An exposed β-strand poses a mixed chemical problem for a binder: its backbone offers hydrogen bonds, its nonpolar side chains need covering, and nearby charges need water or a partner. The target here, a DUF982 domain-containing protein from Mesorhizobium liriopis, presented such a surface to a nanobody. All structures and binding outcomes below were computed, not measured.

Target sequence: MEHLSFHTPLVIFARDPSEVVLISTVAEALAFLFVRAQREDNRHWKAALESCRIAELGRGTTTAARSTFVAAIRQAGMLVDVNLAAI

Starting nanobody: QVQLQESGGGLVQAGGSLRLSCAASGRTSSYVAIGWFRQAPGKEREFVAAIVVINGATKYVDSVKGRFTISRDNSKNTVYLEMNSLKPEDTAVYYCGAFKYISLDNVPPEDVNYWGQGTQVTVSS

The two are predicted to dock like this:
């Protein structure tokens, strides 16, 4: 679904360098947050889930969802590349 | 939305060398890694090597370490597998695959998002 795509995709190094994930859409961000929710039960994770959900409902922006997602990833101690325009 | 095309396969004598190419076309921002797998007749597809495109990190199956080298050319969206000191046991169809997610600790074929069609490599005694 290109409607909810991030302008610039994210690359997460979840266990740098051995685990690498591309996140290009709100749906992919939600899936990542959901799969890892048991490890990251904190307010940053909840805020990212809410912002992504609000974007899916048409009440928020993909920019806000992306920003809250990045903050959650960094607070969880993972590296994220935010400047990748193309691989 | 990514298409992969392998080339460079063929028949070679044991001890010889081949270079396989995996050319990617389409939306190149749709993957983080390219890997090579192989499948011999009657066997399951097995991991050979992978490269993470953004940082160049690589992984090889133990049986090819020191003999095979995976590399990439970003200007042409192409990944290479240079195969040296080839053995009859290396005979297989070689497939390239693109990943949106990869864990270098364990790279199963089920994690591949986009497959190529394969190229045959045959190593004779």

Residues are numbered sequentially along each chain, not by an antibody scheme. Mutations always refer to the binder, whose three binding loops are CDR1, CDR2 and CDR3.

The first round combined Ser30Leu, Tyr31Asp and Ile102Val. The two CDR1 residues had grazed target Leu22, while Ile102 in CDR3 had packed against target Val20 and hydrogen-bonded to it backbone to backbone. The variant looked like a far worse binder in prediction than the starting design. No reliable pose emerged, so no single mutation could be blamed.

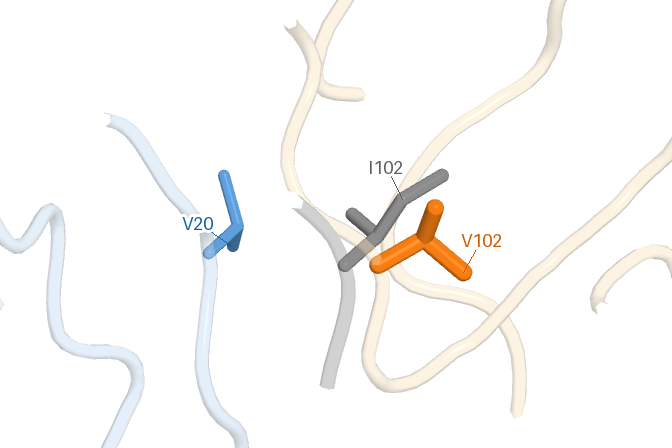
Ile102Val beside target Val20, with the old side chain gray, the new one orange and target residues blue. Each close-up shows one of several predicted models, with close polar atoms joined by dashes; the text follows the consensus of the predictions, so the two can differ.

Next came Thr28Ile, at a CDR1 position that brushed target Ile87. The predicted effect was a wash, and the starting design stayed. Isoleucine made the same glancing contact, probably burying too little to matter.

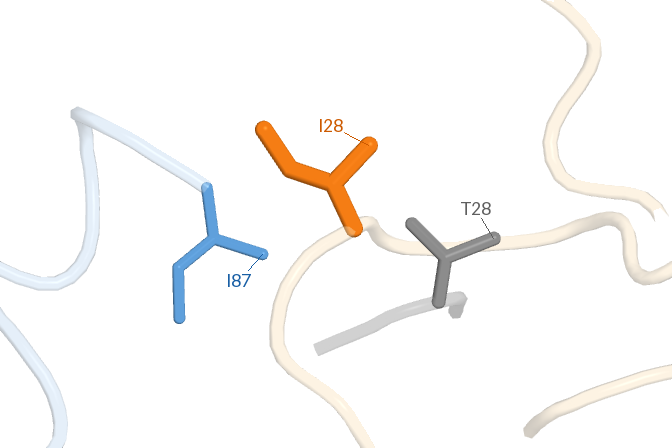
Thr28Ile near target Ile87.

Val53Phe, Tyr101Phe and Leu104His followed. Val53 had skimmed target Ile87; Tyr101 had packed on target Glu19 and Val21, hydrogen-bonding to the glutamate; Leu104 had lain against target Ser18 and paired with its backbone. With these swapped in, the binder ended up far weaker in prediction. It had no dependable pose, leaving the lost tyrosine hydroxyl as just one suspect.

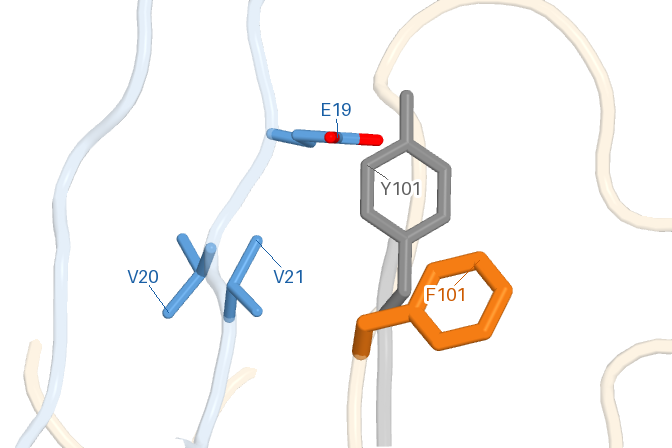
Tyr101Phe with target Glu19, Val20 and Val21.

Arg27Tyr, Tyr101Met and Ile102Ser changed one residue with no lasting target contact and two that covered target Glu19, Val20 and Val21. Taking them on meant a large predicted loss of binding. The placement became uncertain, plausibly because removing an aromatic ring and a branched hydrocarbon together stripped the strand of its cover.

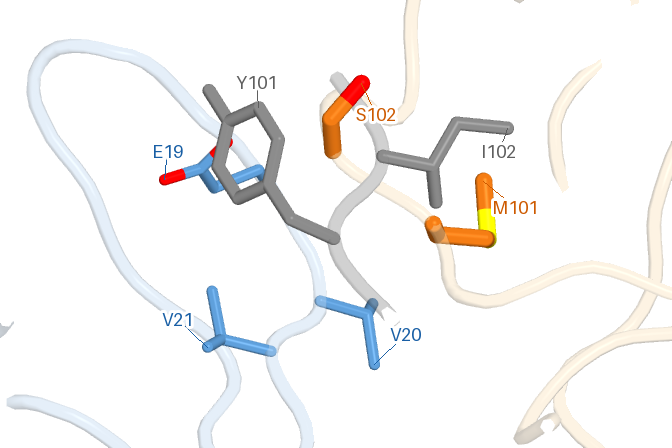
Tyr101Met and Ile102Ser with target Glu19, Val20 and Val21.

Ser30Thr, Tyr31Ile and Asn55Ile replaced light contacts, the first two with target Leu22 and the third with target Phe13 and Pro17. Their computed effect was to weaken binding greatly. No convincing pose was found, and such marginal contacts did not explain why.

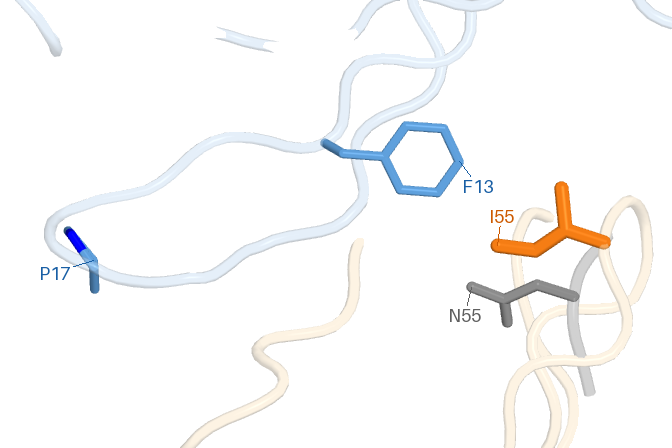
Asn55Ile near target Phe13 and Pro17.

The next round brought Ile54Arg, Lys100Arg and Ser103Asn. Ile54 in CDR2 had packed on target Phe13, Asp81 and Leu84. Lys100 had packed and backbone-paired with target Leu22 and formed a salt bridge with Glu28, while Ser103 had hydrogen-bonded to target Arg15. Predicted affinity went up, making this the best design so far.

Arg54 still packed on target Phe13 and Leu84, but added a salt bridge to Asp81 and a hydrogen bond to the Asn83 backbone. Arg100 preserved the lysine's contacts, Asn103 moved against target Glu19, and binder Asn55 settled on Phe13. Arginine's long stem and charged tip seemed suited to an acid among nonpolar neighbours, though the three mutations shared the credit.

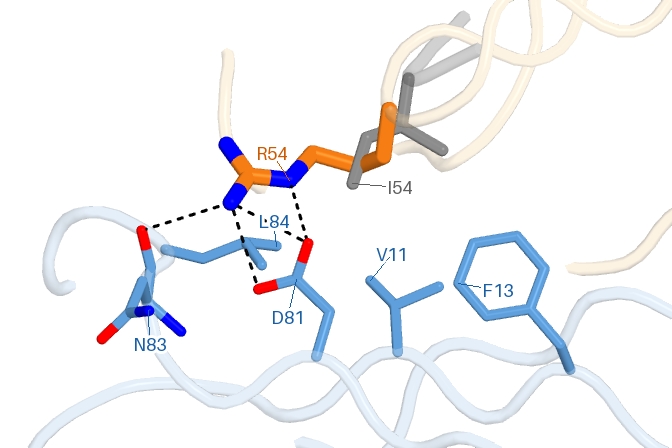
Ile54Arg among target Val11, Phe13, Asp81, Asn83 and Leu84.

On that background came Ser29Phe, Ile34Met and Asp111Asn. Ser29 had only skirted target Pro9, Leu22, Leu84 and Ile87, and the other two had no steady contact. The variant looked like a better binder in the model, and all three were carried forward.

Phe29 packed on target Pro9, Leu84, Ala85 and Ala86, while Met34 and Asn111 stayed off the interface. In CDR3, Leu104 regained its packing on target Ser18 and Asp105 its salt bridge to Arg15, while Asn103 left Glu19. Covering a nonpolar patch with a ring was the likeliest benefit, but it was not tested alone.

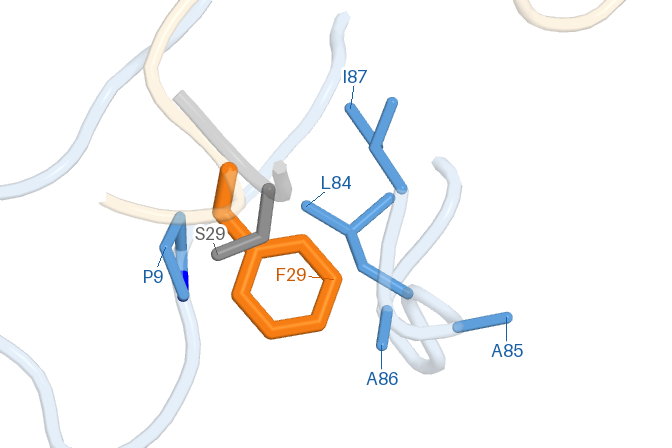
Ser29Phe with target Pro9, Leu84, Ala85, Ala86 and Ile87.

Thr28Val, Ser30Ile and Val52Lys were tried next. Thr28 now lacked a steady contact, Ser30 grazed target Leu22, and Val52 rested on target Val20. The prediction was a severe impairment. There was no trustworthy pose, perhaps because a long, charged lysine fitted poorly against a valine.

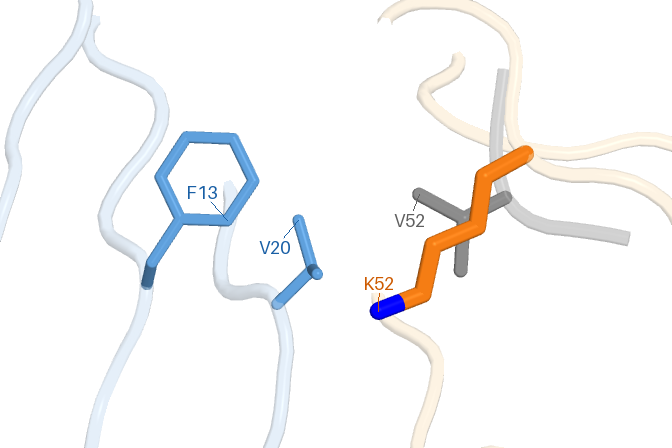
Val52Lys near target Phe13 and Val20.

Phe29Glu, Arg54Lys and Tyr101Gln altered the ring on the target's Pro9 and Leu84 patch, the partner of its Asp81, and the tyrosine over its Glu19 and Val21. Swapping them in left a far weaker predicted binder. No pose could be assigned confidently; lysine kept the charge, but exchanging two aromatics for polar groups probably sacrificed much packing.

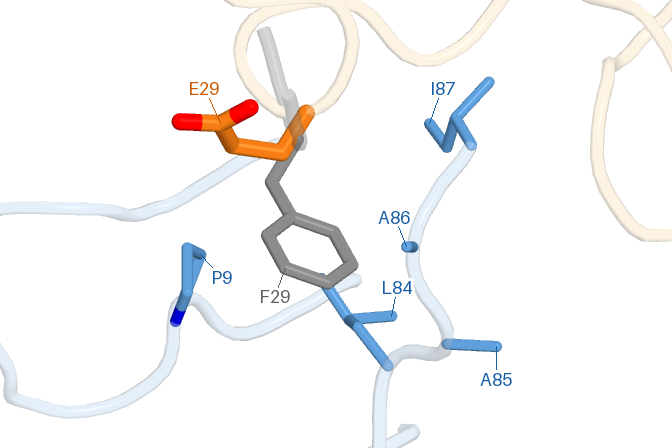
Phe29Glu, overlaid on the earlier design's pose, with target Pro9, Leu84, Ala85, Ala86 and Ile87.

Then came Phe29Tyr, Tyr31Trp and Arg100Leu. Phe29 covered its nonpolar patch, Tyr31 now packed on target Ile87, and Arg100 engaged target Leu22, Ser24 and Glu28. A large loss of binding was predicted to follow.

Tyr29 made no steady contact, Trp31 only brushed Ile87, and Leu100 kept just the backbone bond to Leu22. Binder Arg54 shifted from target Leu84 to Phe13, and the salt bridge from Asp105 to target Arg15 disappeared. Leucine could not pair with Glu28, and the added hydroxyl may have suited the nonpolar patch poorly.

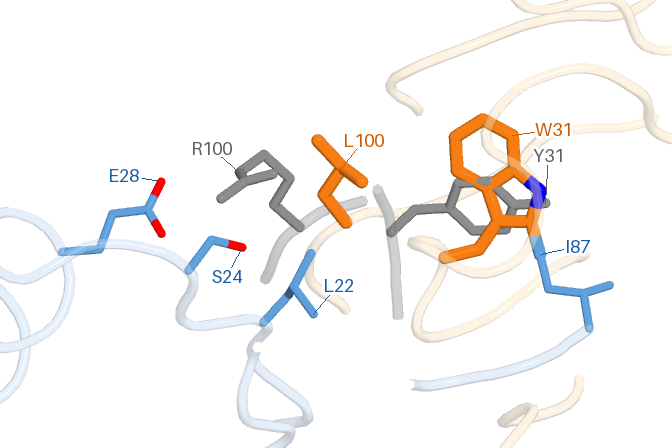
Arg100Leu and Tyr31Trp with target Leu22, Ser24, Glu28 and Ile87.

Ala57Val enlarged a CDR2 residue that lightly touched target Pro17. It left predicted binding about as it was and was not kept. Valine made no steady contact, suggesting that extra bulk had little to reach here.

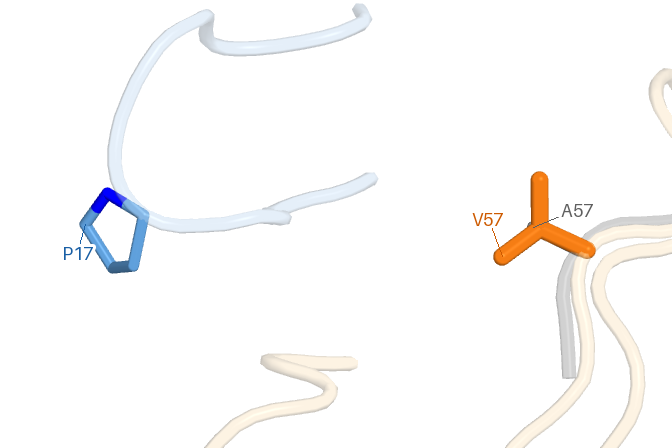
Ala57Val near target Pro17.

Leu104Pro replaced the residue that packed on target Ser18 and hydrogen-bonded to its backbone. Predicted affinity fell below that of the best design so far. Proline merely grazed Ser18 and Glu19, and the bond was gone. Lacking an amide hydrogen and restricting the backbone, it was probably ill suited to strand pairing.

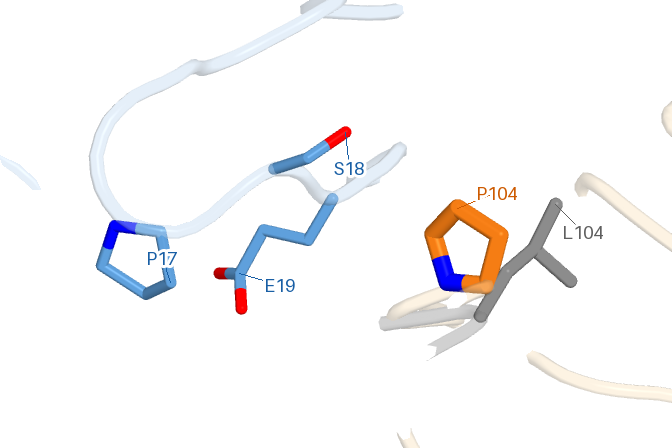
Leu104Pro beside target Pro17, Ser18 and Glu19.

Arg54Thr, Arg100Phe and Asp105Lys changed the salt-bridge partners of target Asp81, Glu28 and Arg15, respectively. The variant looked like a far worse binder in the model.

Thr54 packed on target Val11, Phe100 kept the Leu22 contacts, and Lys105 found target Asp16 and Ser18, while Asn103 gained packing on Ser18 and Glu19. One new salt bridge apparently could not make up for the three lost.

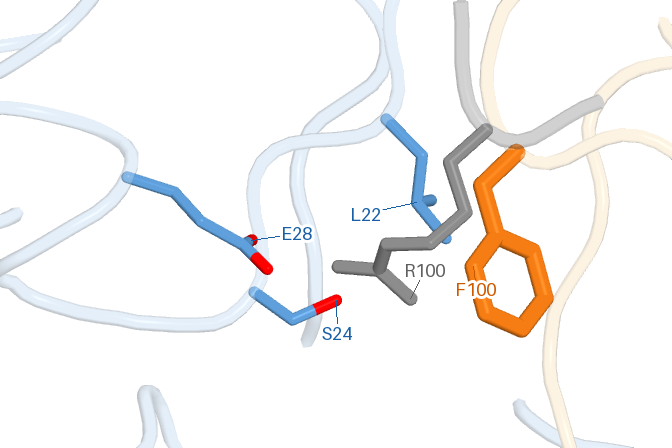
Arg100Phe with target Leu22, Ser24 and Glu28.

Arg54Ile, Arg100Leu and Leu104Val put aliphatic side chains in place of the partners of target Asp81 and Glu28, and shortened the residue on target Ser18. The computed verdict was a heavy impairment. No reliable pose remained. Isoleucine had been tolerated at position 54 in the starting design, but here both acids would have lost their partners at once.

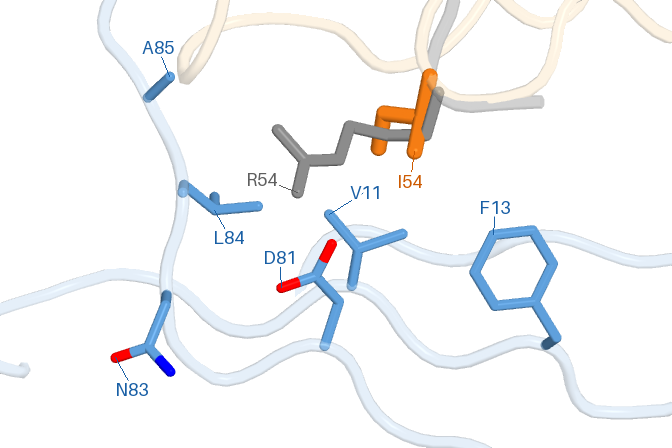
Arg54Ile, overlaid on the earlier design's pose, with target Val11, Phe13, Asp81, Asn83, Leu84 and Ala85.

Val32Tyr changed a CDR1 residue nestled among target Val11, Val20 and Leu22. With this one swap, the binder ended up far weaker in prediction. The model gave no credible pose, most likely because tyrosine was too large for the space.

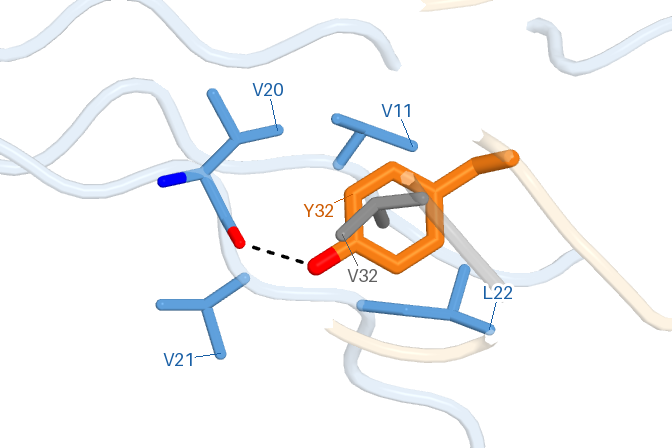
Val32Tyr among target Val11, Val20, Val21 and Leu22.

Ile102Val, now on its own, trimmed one carbon from the residue that packed and backbone-paired with target Val20. Taking it on brought a predicted improvement, and it was kept.

Valine preserved both contacts, while binder Asn55 gained a hydrogen bond to the backbone of target Pro17 and Asn103 returned to Glu19. The smaller, still β-branched side chain may have let the loops settle closer. This suggested that the first round's loss owed more to its CDR1 mutations, although the background had since changed.

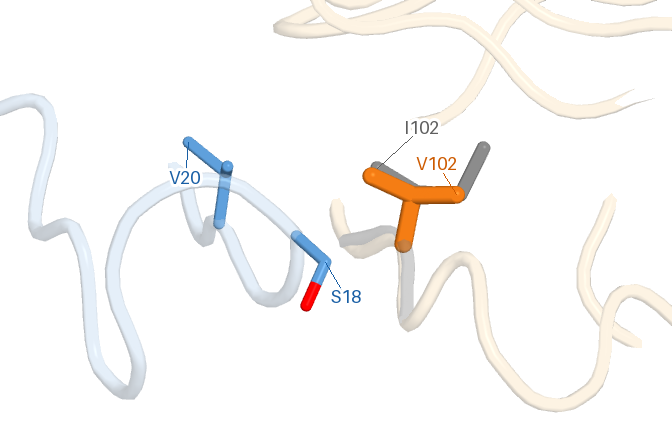
Ile102Val with target Ser18 and Val20.

That variant was the best overall, predicted to bind far better than the start and with a confidently modelled interface. It carried Ser29Phe, Ile34Met, Ile54Arg, Lys100Arg, Ile102Val, Ser103Asn and Asp111Asn.

Final nanobody: QVQLQESGGGLVQAGGSLRLSCAASGRTFSYVAMGWFRQAPGKEREFVAAIVVRNGATKYVDSVKGRFTISRDNSKNTVYLEMNSLKPEDTAVYYCGAFRYVNLDNVPPENVNYWGQGTQVTVSS

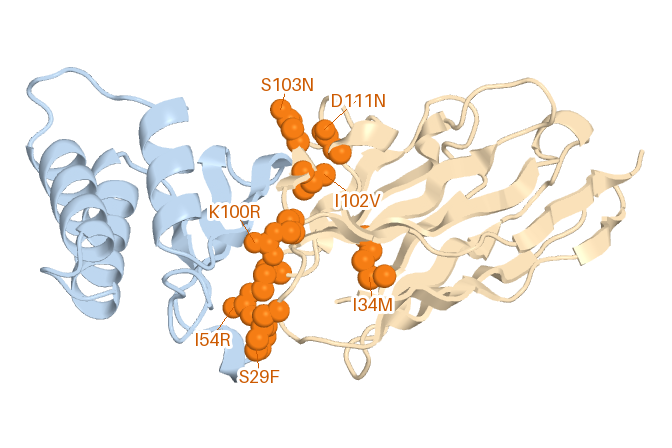
The final complex, with the target pale blue, the binder pale orange and side chains that differ from the start shown as orange spheres.

For this target, the predictions favored a CDR3 whose positions 100, 102 and 104 paired with the backbone of target Leu22, Val20 and Ser18. They favored compact nonpolar side chains around Val20, with valine at binder positions 32, 52 and 102, and aromatics farther out: Phe29 on target Leu84 and Tyr101 over target Glu19 and Val21. Complementary charges completed the interface, with binder Arg54 facing Asp81, Arg100 facing Glu28 and Asp105 facing Arg15.

The clearest things to avoid were a bulky ring at position 32 and proline at 104, each tested alone. Evidence from combined mutations also argued against removing the salt bridges, replacing Tyr101, or adding polarity at 29 or charge at 52. Extra hydrocarbon at the peripheral positions 28 and 57 offered no predicted gain.